Target, a ferredoxin from Neobacillus cucumis: MTKKFTIVDRDTCIACGACFVSAPEVFEYDDDGISFVYLDKNQGNVEIPEESIEDVIEAYDGCPSGSIKISNEPFNSDPGKFE

Starting minibinder, 94 residues: SNHLRLLAVEEINGVRVEFRREGNGVLARFALRKGGKTYAFIFRHYVRNGRVMPSMEIPSAAPRREALRVRREYDEAARKIARRLKRLFRALRQ

Co-folded model of the target and the binder:
Amino acid sequence: MTKKFTIVDRDTCIACGACFVSAPEVFEYDDDGISFVYLDKNQGNVEIPEESIEDVIEAYDGCPSGSIKISNEPFNSDPGKFE
Amino acid sequence: SNHLRLLAVEEINGVRVEFRREGNGVLARFALRKGGKTYAFIFRHYVRNGRVMPSMEIPSAAPRREALRVRREYDEAARKIARRLKRLFRALRQ
Repeated sequence: MTKKFTIVDRDTCIACGACFVSAPEVFEYDDDGISFVYLDKNQGNVEIPEESIEDVIEAYDGCPSGSIKISNEPFNSDPGKFE
Repeated sequence: SNHLRLLAVEEINGVRVEFRREGNGVLARFALRKGGKTYAFIFRHYVRNGRVMPSMEIPSAAPRREALRVRREYDEAARKIARRLKRLFRALRQ
């Protein structure tokens, strides 16, 4: 019932790779190691698949720079939308 | 008494992976090859202050960006390794 969306703030990401280890079905990283949600090229508008929600929450909790954001509403490419 | 206890050695998409228990966590250690070079990786899950802490360590002498590009060439294997590690971690927390 609860829909969730996720996005990476690519300006604050420190390229640690941790979110890929937690949620490999949702996150990838570019050539510089900066993470992104590859489901929709980091727009934050595609609902997280139910089976990946716990993994994304773990990635959120484990991100050392706080760059992973989670919301019940779409982000429209703005990681700061609900802050 | 051994803090780095071997849990399994598995071949995943042609990549040999060692899974080990490390204290209250687990790690997967593997190496990827490209152009005659070897790029080492360690994926971890550990617990700190009641929180699960994931990490990716790249102990290779090569630049981190180069190693990350090679890892992406092995995308399917790396995702399977990460999933397997998480399943082992969850099983061992019981």

The site centres on a helical stretch of the target carrying Ala18, Phe20, Val21 and Ser22, flanked by the Ala15–Gly17 loop and Pro24. Around it lie the target's acidic Glu25, Glu28, Asp30 to Asp32, Asp55 and Glu58, along with Tyr29. The binder covers this surface with two strands and a long, arginine-rich helix. Structures and outcomes alike are computed, so every statement about binding is a prediction.

The first step puts leucine in place of Asp75 in the binder's helix, and the model predicts improved binding. The aspartate sits close to the like charge of target Glu28, whereas leucine packs against target Phe20. Trading repulsion for nonpolar contact probably outweighs the losses elsewhere, including binder Arg79's salt bridge to Glu28. This variant becomes the parent sequence, on which further mutations are made.

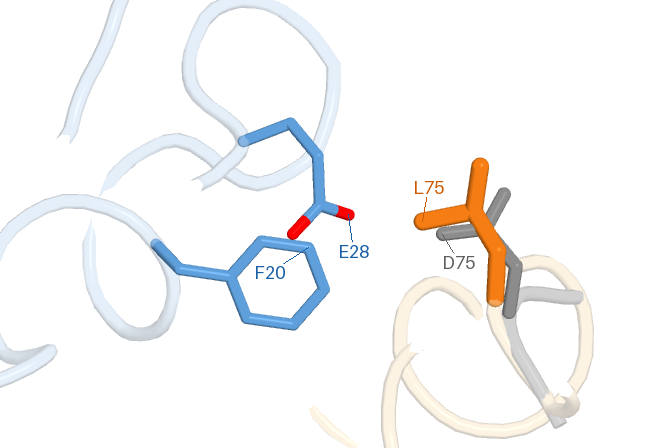
Leucine in place of Asp75 near target Phe20 and Glu28, with the old side chain gray, the new one orange and target residues blue. These views use one predicted model apiece and draw its polar contacts as dashes; the text follows the consensus of the predictions, so the two can differ.

Next comes leucine in place of Arg71, one helical turn earlier, and the predicted verdict is a much poorer binder. Arginine lies against target Phe20 and Tyr29 and pairs with Glu28. Leucine, shorter and uncharged, only grazes Tyr29, and new contacts elsewhere do not appear to compensate.

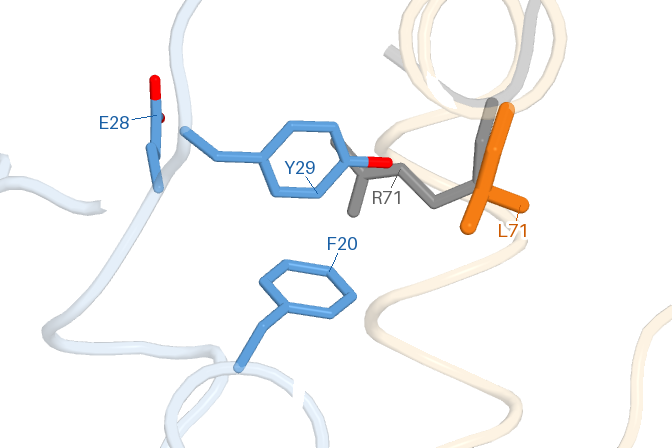
Leucine in place of Arg71, with target Phe20, Glu28 and Tyr29.

Glycine in place of Ala82 pushes predicted binding sharply downward. The alanine's methyl group rests on target Pro24, and the variant has no reliable modelled position on the target. Glycine removes that methyl and tends to loosen helices, and either effect could matter.

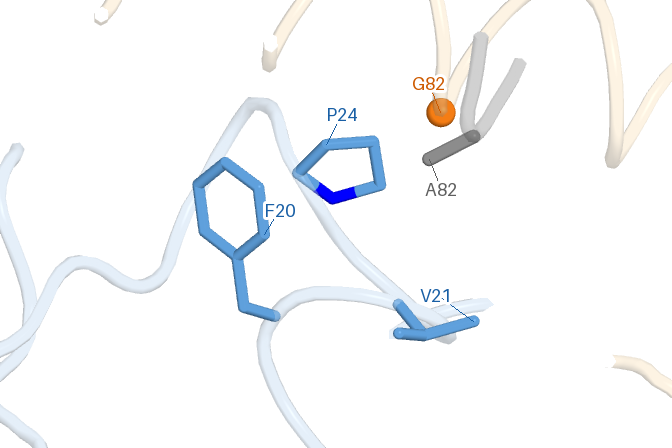
Glycine in place of Ala82, with target Phe20, Val21 and Pro24.

With phenylalanine in place of Arg71, computed affinity worsens greatly. The ring preserves the packing on target Phe20 and Tyr29 but cannot form the salt bridge to Glu28, and binder Arg64 loses its hydrogen bond to target Cys16. Packing alone seems insufficient here.

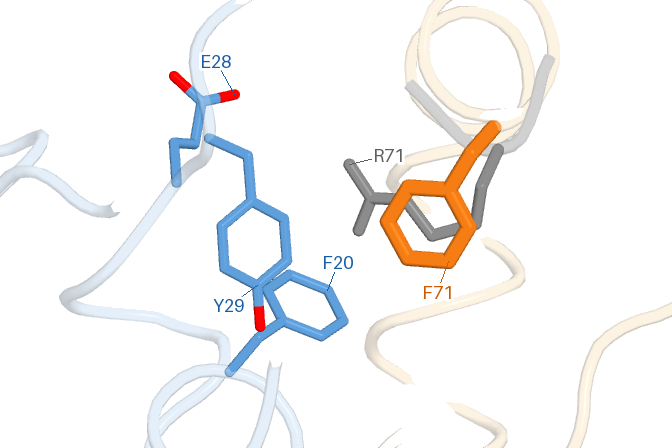
Phenylalanine in place of Arg71, with target Phe20, Glu28 and Tyr29.

The binder with lysine in place of Arg64 is a weaker predicted hit than the parent sequence. This helix arginine hydrogen-bonds to the backbone of target Ala15 and Cys16, while lysine reaches only Ala15. Binder Arg71 also loses its pairing with target Glu28. Since the charge is unchanged, arginine's broad, forked tip may be what suits this loop.

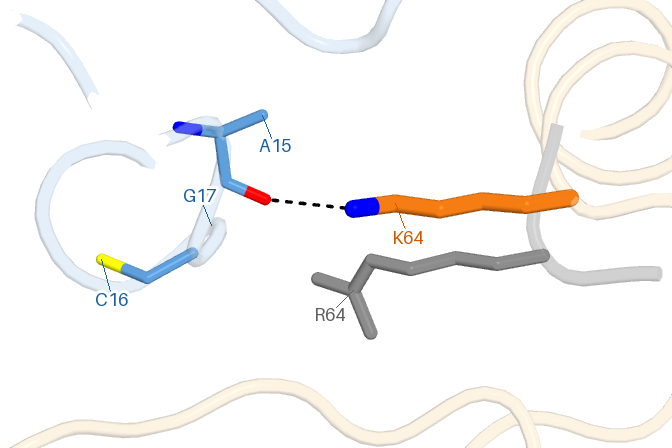
Lysine in place of Arg64, with target Ala15, Cys16 and Gly17.

For leucine in place of Ala78, the model returns severely impaired binding. The alanine, on the helix, sits directly against target Phe20, and with leucine the model cannot settle on a trustworthy complex. There is probably too little room for the larger side chain.

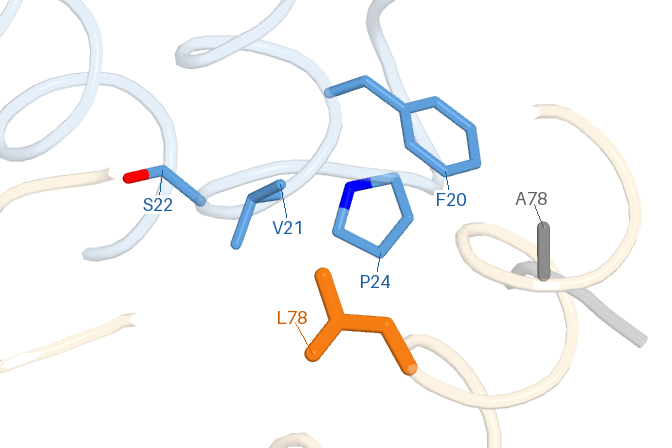
Leucine in place of Ala78, laid onto the parent sequence's pose, with target Phe20, Val21, Ser22 and Pro24.

Phenylalanine in place of the binder's Ser55, on a strand, is judged a far poorer binder by the model. Both side chains make only glancing contact with target Ala18 and Val21, so the ring adds no real packing. Binder Arg64 loses its bond to target Cys16, but the contacts do not explain so large a drop.

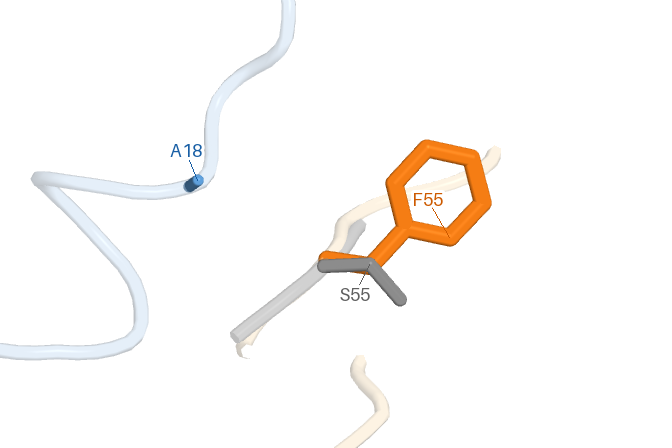
Phenylalanine in place of binder Ser55, with target Ala18.

Glutamine in place of Arg64 sends expected binding steeply down. It hardly reaches target Ala15 and makes neither of arginine's backbone hydrogen bonds, while binder Arg71 loses its hold on target Phe20 and Glu28. The order of arginine, then lysine, then glutamine suggests that the loop favors reach and positive charge as well as hydrogen-bond donors.

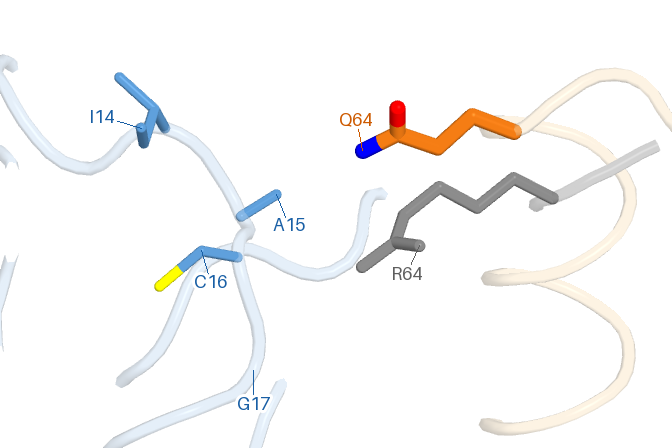
Glutamine in place of Arg64, with target Ile14, Ala15, Cys16 and Gly17.

With leucine in place of His45, on the other contacting strand, computed affinity improves. Both residues pack on target Val21, but a fully nonpolar side chain is plausibly the better partner for valine. The helix contacts change too: Leu75 gains target Glu28 and Tyr29, and Arg72 gains Asp31, while Arg71 gives up Phe20 and Glu28. Binder Arg51 also loses its bond to target Asp61, so the effect may not be purely local. Leu45 joins Leu75 in the parent sequence.

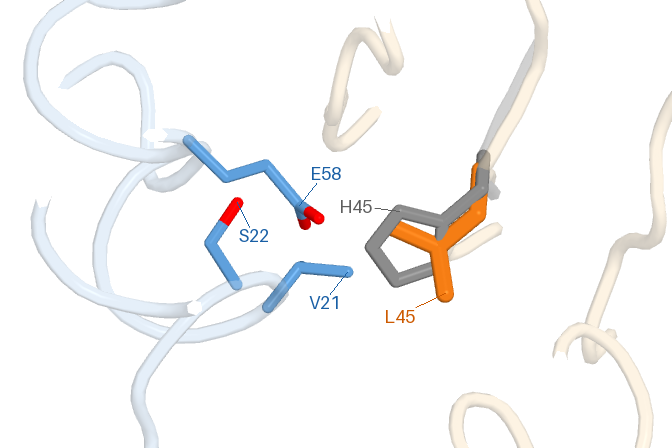
Leucine in place of His45, with target Val21, Ser22 and Glu58.

Leucine in place of Arg79 makes a much weaker predicted hit than the parent sequence. Here the helix arginine packs on target Phe20 and Pro24, hydrogen-bonds to the Pro24 backbone and once again pairs with Glu28. Leucine makes neither polar link and merely brushes Phe20, Pro24 and Glu25. The binder shifts on the target, as though it had lost an anchor.

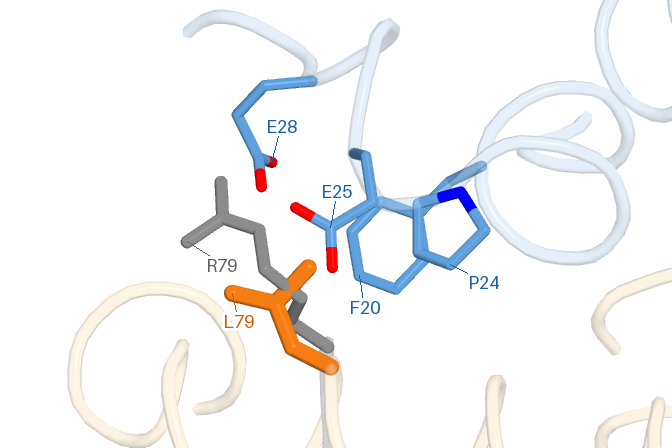
Leucine in place of Arg79, with target Phe20, Pro24, Glu25 and Glu28.

The model's result for tyrosine in place of Arg79 is heavily impaired binding. The ring lies against target Pro24 and Glu25, but the Phe20 contact, backbone hydrogen bond and Glu28 salt bridge are gone. A new pairing of binder Arg51 with target Asp61 apparently cannot replace them.

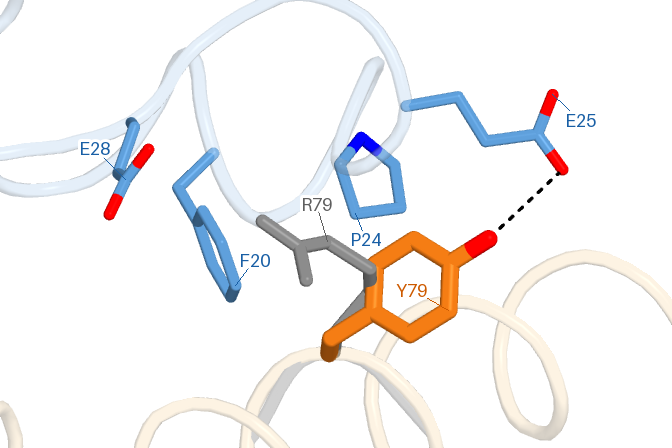
Tyrosine in place of Arg79, with target Phe20, Pro24, Glu25 and Glu28.

Aspartate in place of Leu75 restores the starting residue, and the predicted verdict is a poorer binder. Leucine's packing on target Phe20, Glu28 and Tyr29 gives way to a negative charge beside Glu28. The preference for leucine therefore holds with either histidine or leucine at binder position 45.

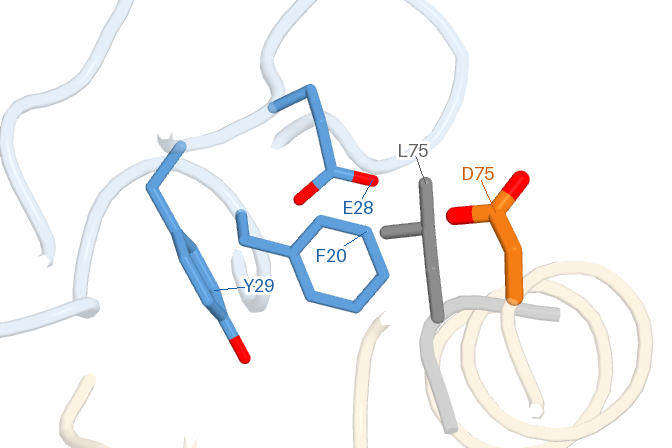
Aspartate in place of Leu75, with target Phe20, Glu28 and Tyr29.

Glutamine in place of Arg79 moves modelled binding downward, though less than leucine or tyrosine does. It retains the packing on target Phe20 and Pro24 and the backbone hydrogen bond, and adds a bond to Tyr38. The Glu28 salt bridge is lost, and binder Leu75 packs less widely. The retained contacts likely soften the fall, with arginine's charge supplying a further benefit.

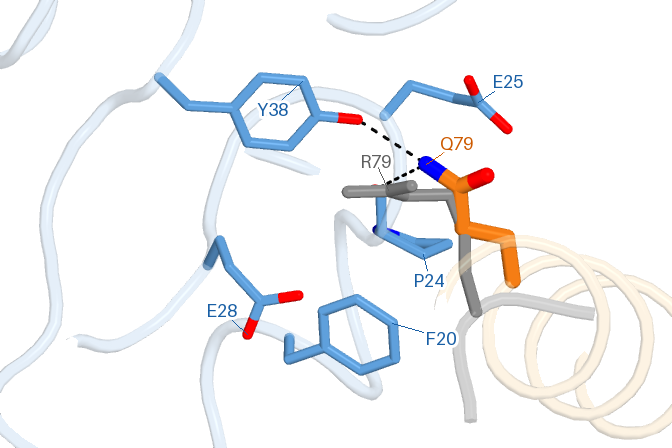
Glutamine in place of Arg79, with target Phe20, Pro24, Glu25, Glu28 and Tyr38.

With tryptophan in place of Leu85, computed affinity falls a long way. This helix leucine has only marginal contact with target Val21, yet the variant yields no dependable bound arrangement. So small a contact cannot account for that, although the bulky ring might disturb the binder's own packing.

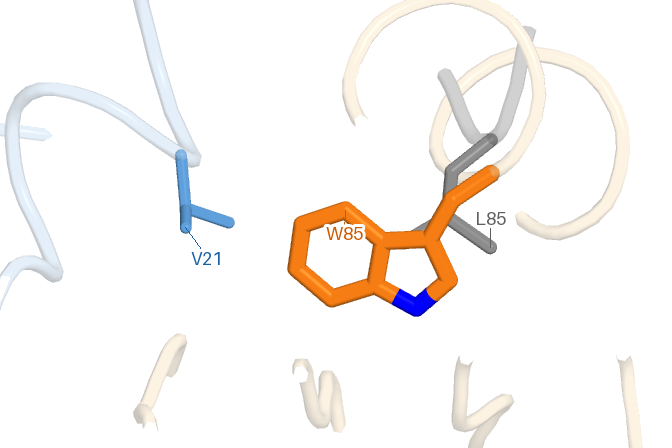
Tryptophan in place of Leu85, with target Val21.

Lysine in place of Leu85 gives a far weaker predicted hit than the parent sequence, again without a reliable complex. As both an aromatic and a charged replacement fare badly, leucine may serve mainly to support the binder's fold beside target Val21.

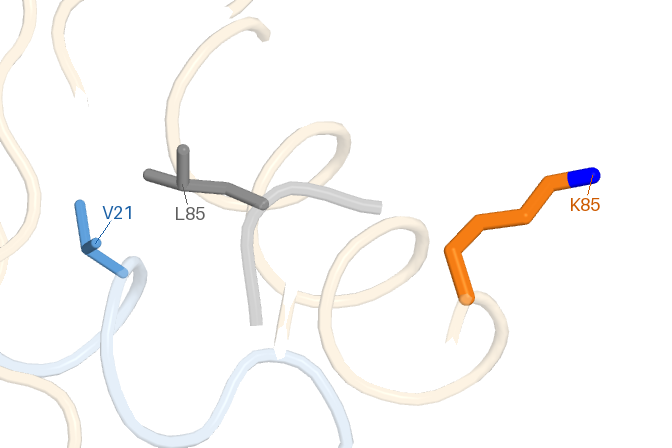
Lysine in place of Leu85, laid onto the parent sequence's pose, with target Val21.

For isoleucine in place of Arg71, the model predicts greatly impaired binding. In this parent sequence, arginine packs on target Tyr29 and hydrogen-bonds to it. Isoleucine keeps only the packing, and binder Leu75 loses touch with Tyr29. There is no Glu28 salt bridge to lose this time, so the three nonpolar replacements together point to a broader need for a long side chain with a polar, charged tip.

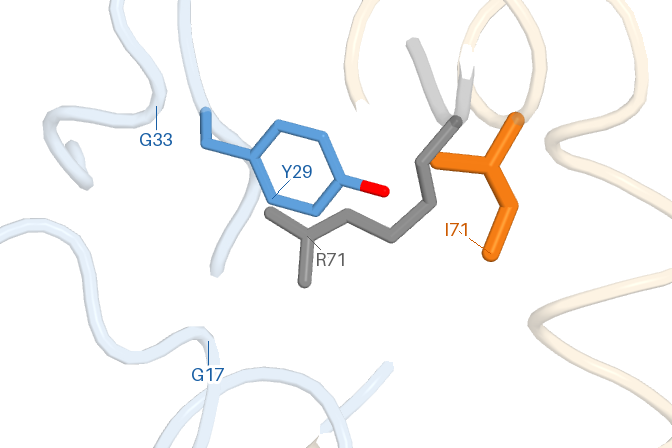
Isoleucine in place of Arg71, with target Gly17, Tyr29 and Gly33.

The best design carries leucine in place of both His45 and Asp75. It is predicted to bind better than the start, and its interface is modelled with confidence.

Final sequence: SNHLRLLAVEEINGVRVEFRREGNGVLARFALRKGGKTYAFIFRLYVRNGRVMPSMEIPSAAPRREALRVRREYLEAARKIARRLKRLFRALRQ

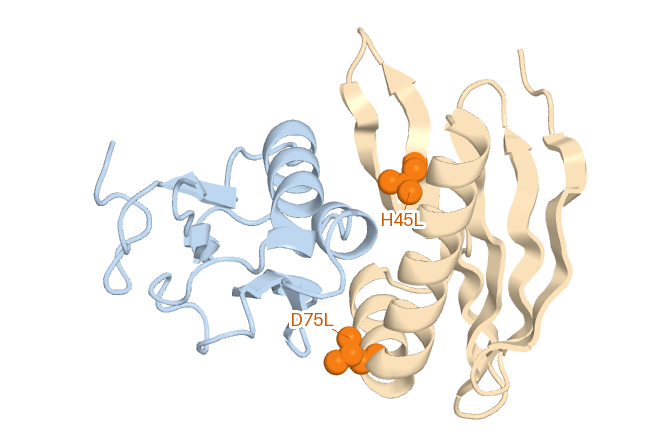
The final complex, with the target pale blue, the binder pale orange and the side chains that differ from the start as orange spheres.

For this target, the predictions favor a close-fitting nonpolar centre ringed by positive side chains. At the centre, they favor binder Leu45 against target Val21 and Leu75 against Phe20 and Tyr29, with small alanines at binder positions 78 and 82 facing Phe20 and Pro24. Around it, they favor arginine at 64 for the target's Ala15 loop, at 71 for Tyr29, and at 79 for the Pro24 backbone and Glu28. Binder Phe43, Pro54 and Met56 add packing, and Arg72, Arg83, Lys86 and Arg90 pair with target acids, though no step tests these.

The predictions disfavor an acid at binder position 75, nonpolar or aromatic substitutes for Arg71 and Arg79, and even polar substitutes for Arg64 and Arg79. They also argue against bulk at 55 or 78, glycine at 82, and tryptophan or lysine in place of Leu85, however lightly that leucine touches the target.